Biochemist: The target is a D-Ala-D-Ala carboxypeptidase family metallohydrolase from Fusobacterium: MKKSYFTVEEISRSEMANKSNIKNIPNRLELHNIETITIPQMNIIREFLGVPIIVNSGYRCKELNRKVGGVYNSKHLEGLAVDGIPKGLNLRECWNKLRDSKYASLLDQCILYEKRGFIHFGFTVGIPRQQFFEK

The starting binder is a nanobody, numbered sequentially along its chain: QVQLQESGGGLEQPGGSLRLSCATSGVTSDVAQMGWYRQAPGKQRELVATFIFEEFEGYADFVEGRFTISRDNAKNTVYLQMNGLRPEDTAVYYCHALIFLRGKKKNVTYWGQGTQVTVSS

The predicted pose of the binder on its target:
Amino acid sequence: MKKSYFTVEEISRSEMANKSNIKNIPNRLELHNIETITIPQMNIIREFLGVPIIVNSGYRCKELNRKVGGVYNSKHLEGLAVDGIPKGLNLRECWNKLRDSKYASLLDQCILYEKRGFIHFGFTVGIPRQQFFEK
Amino acid sequence: QVQLQESGGGLEQPGGSLRLSCATSGVTSDVAQMGWYRQAPGKQRELVATFIFEEFEGYADFVEGRFTISRDNAKNTVYLQMNGLRPEDTAVYYCHALIFLRGKKKNVTYWGQGTQVTVSS
Repeated sequence: MKKSYFTVEEISRSEMANKSNIKNIPNRLELHNIETITIPQMNIIREFLGVPIIVNSGYRCKELNRKVGGVYNSKHLEGLAVDGIPKGLNLRECWNKLRDSKYASLLDQCILYEKRGFIHFGFTVGIPRQQFFEK
Repeated sequence: QVQLQESGGGLEQPGGSLRLSCATSGVTSDVAQMGWYRQAPGKQRELVATFIFEEFEGYADFVEGRFTISRDNAKNTVYLQMNGLRPEDTAVYYCHALIFLRGKKKNVTYWGQGTQVTVSS
């Protein structure tokens, strides 16, 4: 039996949205992306890394994205990105392990924010670019 | 060397059906994705349906339950059953494989030559 480690609620949860009275609710297409691309692929990544991944930021509506200083074409706006924190492993080691595996093929962009303490997992409906880099 | 050969395209009426086949050869054990993309004139190539690590099936939103991906591992063949065809399904359909090459630690994309599907209005 396969289980999901992530839910739409978890991917859409934002303390900043709550504090700012922003309704961070994905529309039909964004929800489709979350349910059919982001969650299933994050489940595969979670299984591969073997540690929990805490969702720091997932889906962002336009208002929330502006509030947190996100770029205008952010994949978070489409429900195609998760900023996550692997627990129990070194962040750089997780990023390296993913880059050097067949699972790199799931990712359009995978960005290591080592000083800020998270990994950005970026997905696409198209052909993944498999771009691994640091910021 | 990996080879993908599509067949089964053709001309159909709206509401009709076609079954596309993709014969594969040279594929080893590290298949990350195997499935179907399509490209209509003047449009970008887009996902139709794919297997992901032989565990999951992904379908594009526009499929709306009309297409089903399947495979026969004994024949090394992947299929796309296309039902309820519409004129907007007219495109070249490409077999697609994403394969991890362990020696290079790299995922590599392979495409077939494509098969034309035309749905008359």

Structural biologist: All structures and binding effects here are computed, so treat them as plausible guesses rather than measurements.

Biochemist: Is F100Y together with T109N harmful or helpful?

Structural biologist: Very helpful, the predictions say, and both are carried forward. In CDR3, Y100 lies against target S101 and K102, as phenylalanine does. N109 reaches target I127, whereas threonine has no stable contact. Binder D30 also gains a salt bridge to target K102, and framework Y37 and L47 meet target G126 and V125. This variant alone cannot divide the credit.

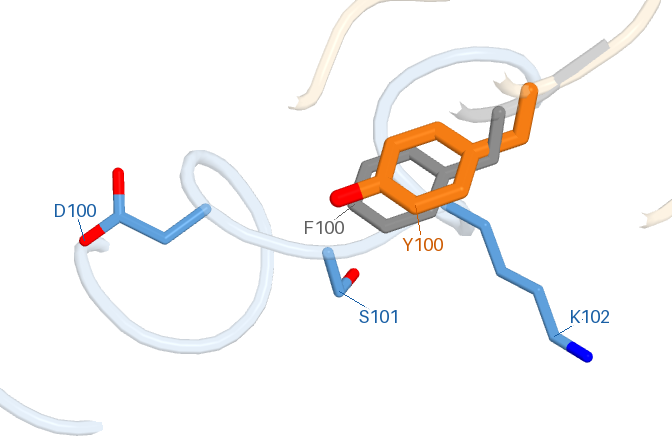
F100Y beside target D100, S101 and K102, with the old side chain gray, the new one orange and target residues blue. Here and below, any dashes link polar atoms that lie close in one sampled model; the discussion ignores those that don't recur across predictions.

Biochemist: Does reverting just one, with N109T, improve affinity?

Structural biologist: No, predicted affinity drops sharply. Threonine only grazes target I127, and binder L47, H96 and L98 lose contacts along the target's V125 to P128 loop. So N109 matters in its own right, perhaps because a branched threonine sits less well against that loop.

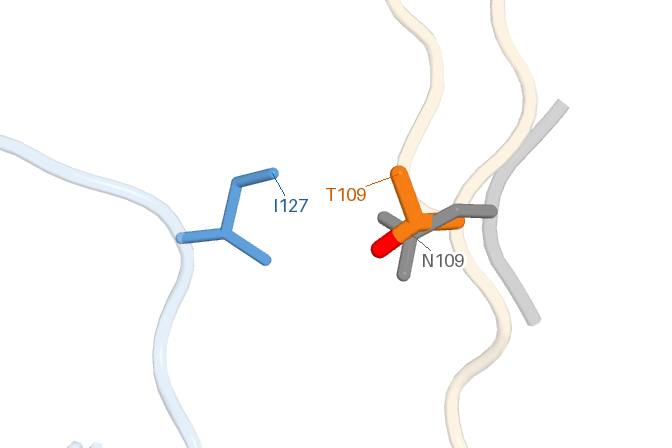
N109T beside target I127.

Biochemist: Should N107E bind worse than the best design so far?

Structural biologist: Yes, it is predicted to bind much worse. N107 in CDR3 rests on target S105 and hydrogen-bonds to target Q130. With glutamate there is no reliable pose, so I can only suspect that the extra length or charge fits poorly.

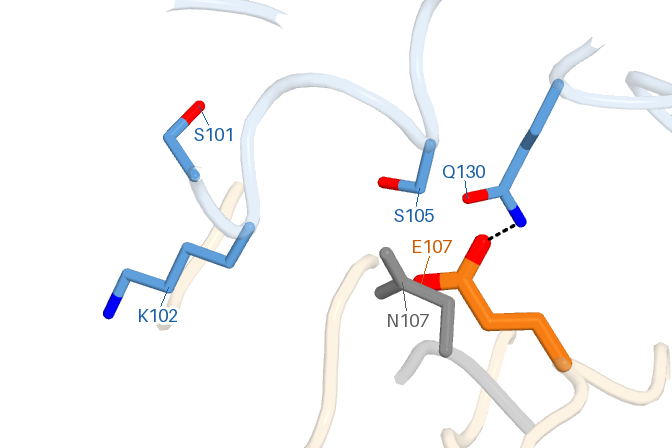
N107E near target K102, S105 and Q130.

Biochemist: Give a verdict on Y59Q with H96Y: tighter, looser or the same?

Structural biologist: Much looser, as modelled. Binder residue 59 keeps its hydrogen bond to target H32, which uses its backbone. In CDR3, H96 sits against target I127 but tyrosine hardly does, and contacts with target V125 and P128 disappear. That suggests a disturbed fit along the loop, though either mutation could be responsible.

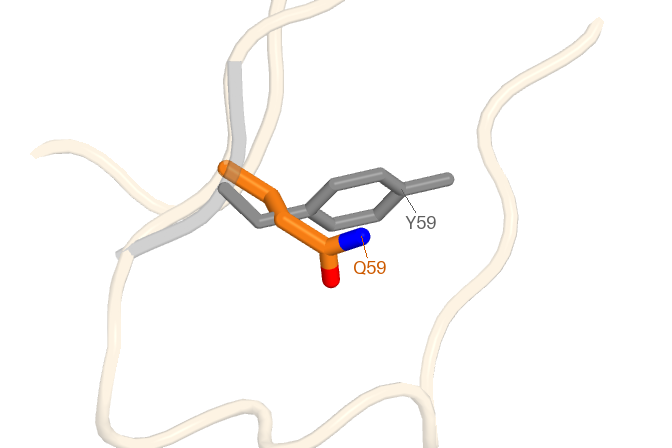
Y59Q, with no target residue close enough to draw.

Biochemist: Should I expect F56V to boost binding?

Structural biologist: No, expect little change, so F56 stays. This CDR2 ring touches P40 and I44 on a target helix, while valine touches only P40. Apparently a smaller hydrophobic group can do about as much as phenylalanine here.

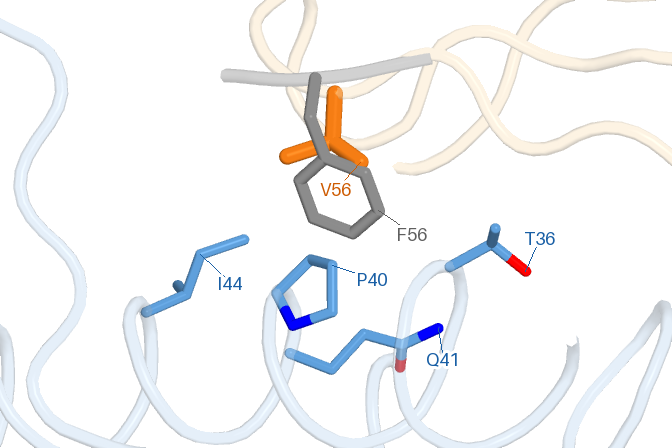
F56V near target P40 and I44.

Biochemist: Is N107Q harmful or helpful?

Structural biologist: Very harmful, by prediction. Asparagine's contacts with target S105 and Q130 give way to an uncertain pose. Glutamine keeps a neutral amide but adds a carbon, so length could explain both this result and the one with glutamate.

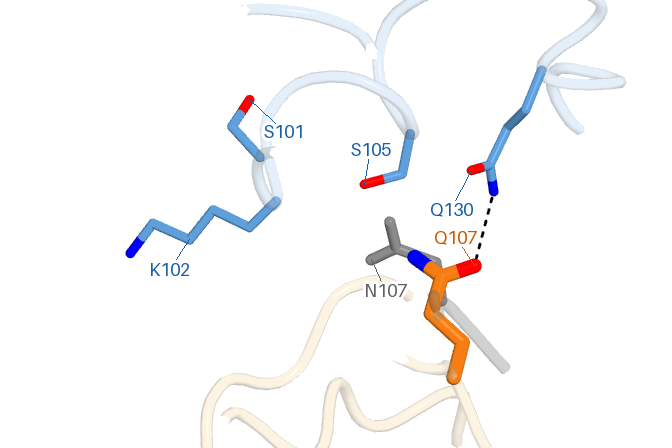
N107Q near target K102, S105 and Q130.

Biochemist: Does E55V with N109D improve affinity?

Structural biologist: No, computed affinity falls steeply. In the best design so far, binder E55 forms a salt bridge with target K2, and binder N109 touches target I127. The variant cannot be placed with confidence. Removing the bridge or putting a charge beside isoleucine might each hurt, but the effects aren't separated.

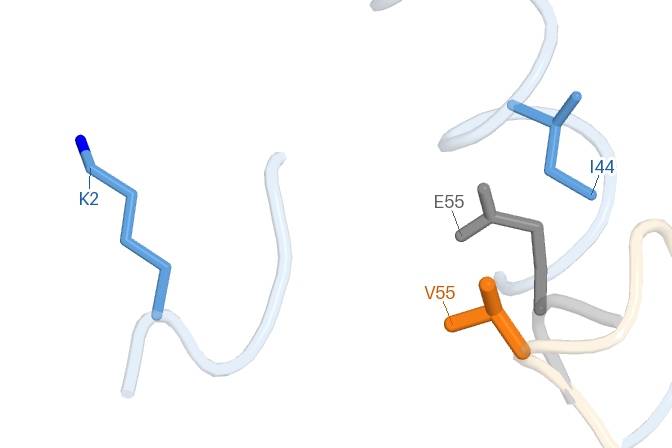
E55V near target K2 and I44.

Biochemist: Should F56Y bind worse than the best design so far?

Structural biologist: No, it is predicted to bind better, and it is kept. Tyrosine covers target P40 and I44 just as phenylalanine does. Its hydroxyl offers a polar group at the ring's tip, but the contacts at this stage don't explain the gain.

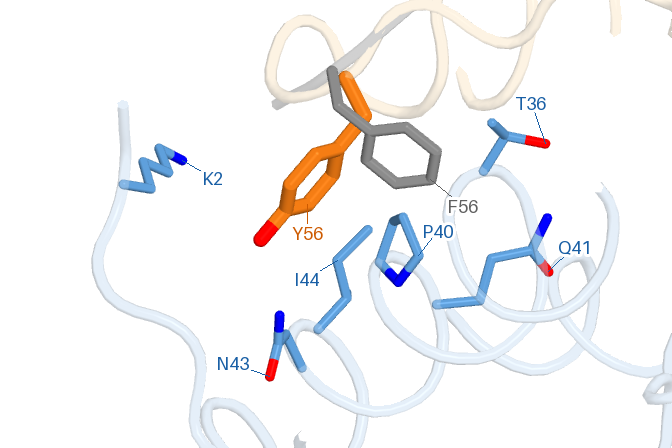
F56Y near target K2, P40, N43 and I44.

Biochemist: And F53Y: tighter, looser or the same?

Structural biologist: Looser, in the prediction. F53 in CDR2 nestles against target K102, Y103 and L106. Tyrosine retains those and adds hydrogen bonds to target S105 and the K102 backbone, but binder L98 loses its contact with S105. The new bonds may not repay that loss and the cost of stripping water from a hydroxyl.

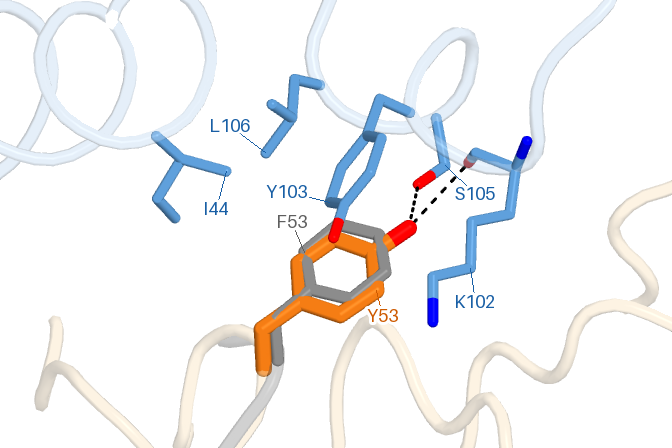
F53Y among target K102, Y103, S105 and L106.

Biochemist: Should I expect Q33F to boost binding?

Structural biologist: Yes, a boost is predicted, and F33 is carried forward. This CDR1 position trades a hydrogen bond to the target G126 backbone for contact with target P128, and aromatic rings often stack well on proline. Binder F53 also reaches target I44, and binder Y56 now hydrogen-bonds to target N43, although framework Y37 loses its bond to the target I127 backbone.

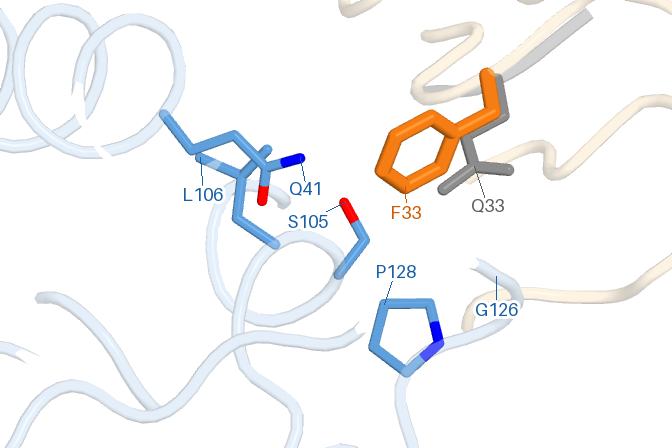
Q33F near target L106, G126 and P128.

Biochemist: Is Y100L harmful or helpful?

Structural biologist: Very harmful, as computed. Tyrosine spans target S101 and K102, whereas leucine reaches only K102. The contacts just gained with target I44 and N43 vanish too. Binder R102 moves away from the like-charged target K102, but any relief seems too small to make up for the ring.

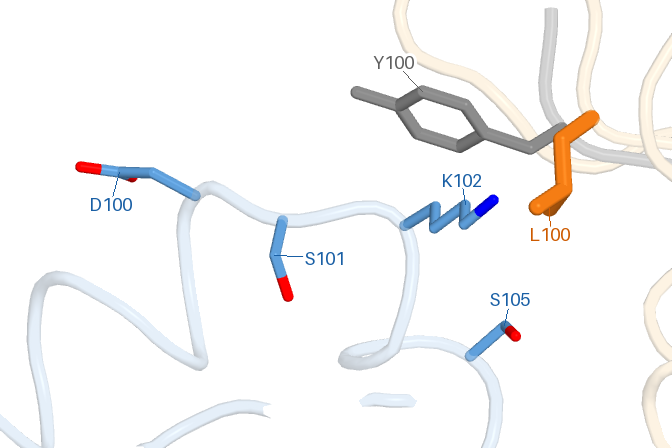
Y100L near target S101 and K102.

Biochemist: Does Y56G improve affinity?

Structural biologist: No, predicted affinity drops a long way, and no dependable pose emerges. Glycine removes the side chain that lies against target K2, P40 and I44 and bonds to N43. It may also make CDR2 floppier.

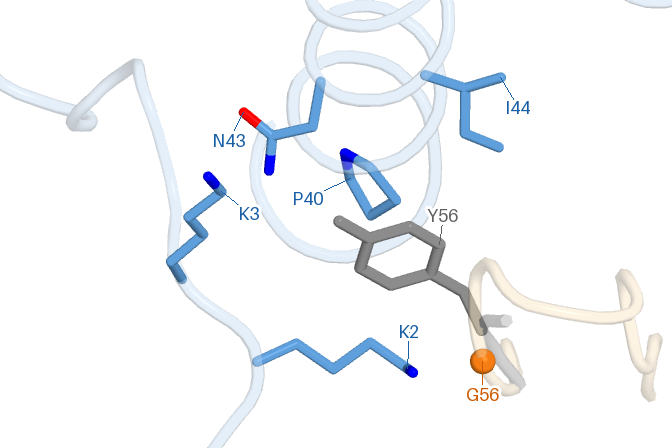
Y56G laid onto the earlier design's pose, near target K2, P40, N43 and I44.

Biochemist: Should F53L bind worse than the best design so far?

Structural biologist: Yes, expect much weaker binding. Leucine keeps phenylalanine's contacts with target I44, Y103 and L106 but misses K102. Binder F33 picks up target L106, yet binder Y56 and H96 let go of target N43 and I127. The broad ring probably helps seat the neighboring loops.

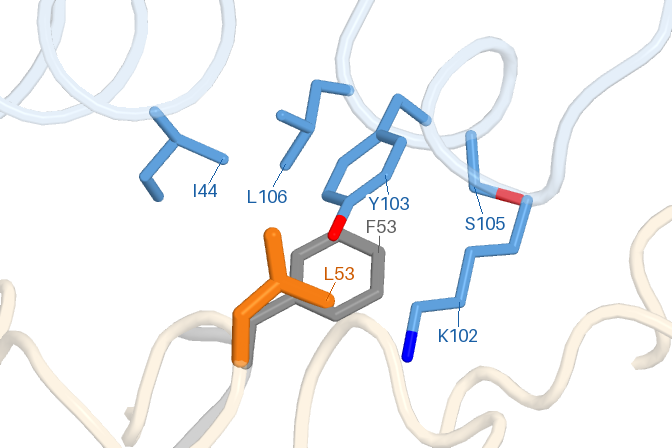
F53L among target I44, K102, Y103 and L106.

Biochemist: What is the verdict on G58L: tighter, looser or the same?

Structural biologist: Tighter, as modelled, so L58 joins the best design so far. Glycine in CDR2 scarcely reaches target T36, while leucine lies against both T36 and I37. Covering that helical surface seems to outweigh a lost backbone hydrogen bond between binder D61 and target H32.

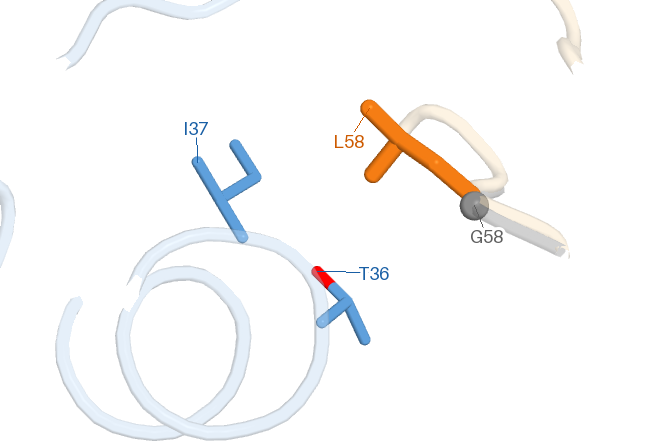
G58L beside target T36 and I37.

Biochemist: With F33 and L58 in the binder, should I expect F53Y to boost binding?

Structural biologist: No, expect about the same, so F53 stays. Tyrosine keeps the ring's contacts and again bonds to target S105 and the K102 backbone, which binder N107 now bonds to as well. This time binder L98 loses nothing, which may be why the mutation is tolerated.

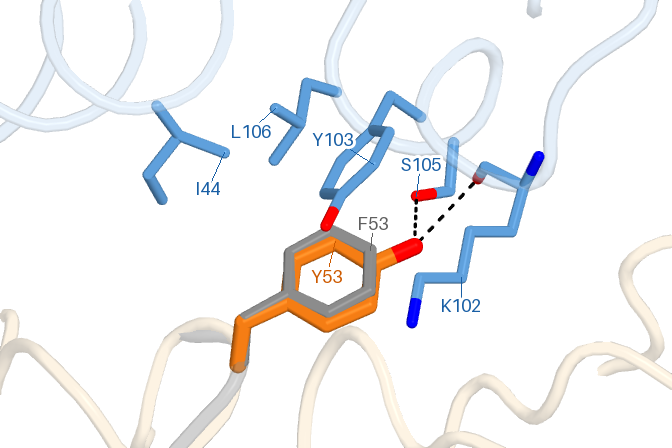
F53Y among target I44, K102, Y103, S105 and L106.

Biochemist: Is going back with Y56F harmful or helpful?

Structural biologist: Very harmful, according to the prediction. Phenylalanine still covers target P40 and I44 but loses the K2 contact and the N43 hydrogen bond. Only the hydroxyl differs, and it appears to count for more in this design than when first introduced.

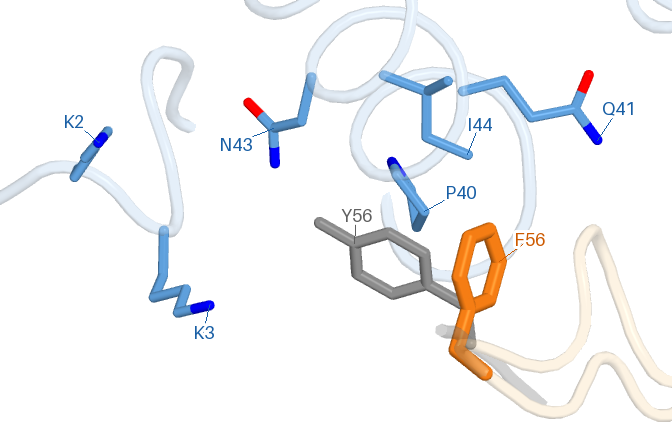
Y56F near target K2, P40, N43 and I44.

Biochemist: Does D30E with Y56N improve affinity?

Structural biologist: No, modelled affinity falls greatly. E30 in CDR1 preserves aspartate's salt bridge to target K102. Binder N56, however, only brushes target P40 and I44, without tyrosine's contacts to K2 and N43, and binder F53 slips off I44. Losing tyrosine is the likelier cause, though neither mutation appears alone.

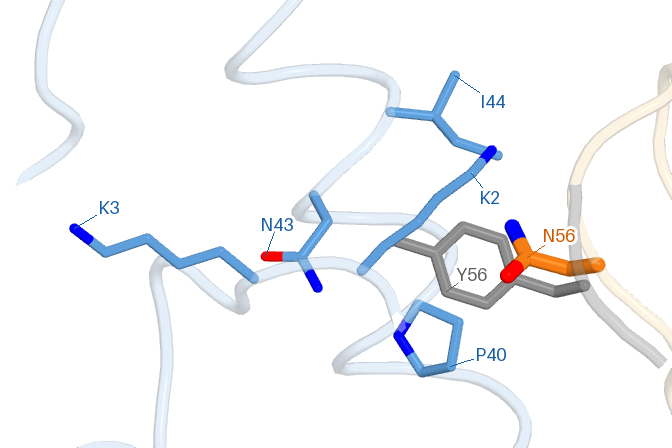
Y56N near target K2, P40, N43 and I44.

Biochemist: Which design is best overall?

Structural biologist: The one carrying Q33F, F56Y, G58L, F100Y and T109N, predicted to bind far better than the start, with a confidently modelled interface: QVQLQESGGGLEQPGGSLRLSCATSGVTSDVAFMGWYRQAPGKQRELVATFIFEEYELYADFVEGRFTISRDNAKNTVYLQMNGLRPEDTAVYYCHALIYLRGKKKNVNYWGQGTQVTVSS

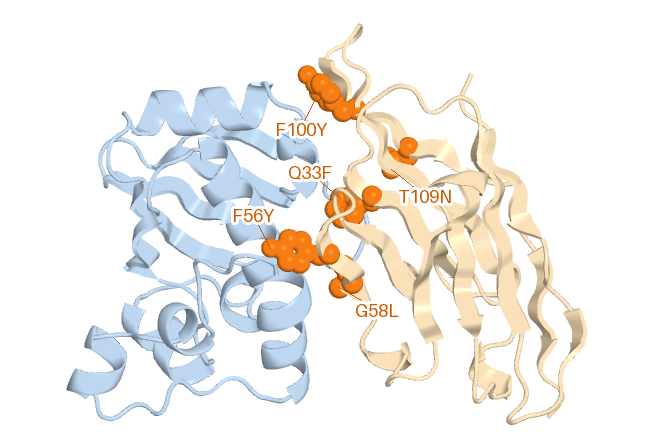
The final complex, with the target pale blue, the binder pale orange and side chains that differ from the start as orange spheres.

Biochemist: So what does this target want from a binder?

Structural biologist: The predictions favor aromatic and hydrophobic side chains backed by well-placed polar groups. In CDR2, that means phenylalanine at 53 against target I44, K102, Y103 and L106, tyrosine at 56 to cover target P40 and I44 and bond to N43, and leucine at 58 on target T36 and I37.

Along the target's G126 to P128 stretch, they favor phenylalanine at binder position 33 and asparagine at 109, alongside binder Y37, H96 and W111. Near target K102, S105 and Q130, they favor tyrosine over leucine at binder position 100 and a short asparagine at 107. Binder D30 and D61 form salt bridges with target K102 and R28, though no variant isolates their worth.

Avoid lengthening binder residue 107, restoring threonine at 109, swapping the rings at 53 or 100 for leucine, or trimming Y56. Extra hydrogen bonds alone are a poor guide, since tyrosine at 53 adds them without improving predicted binding.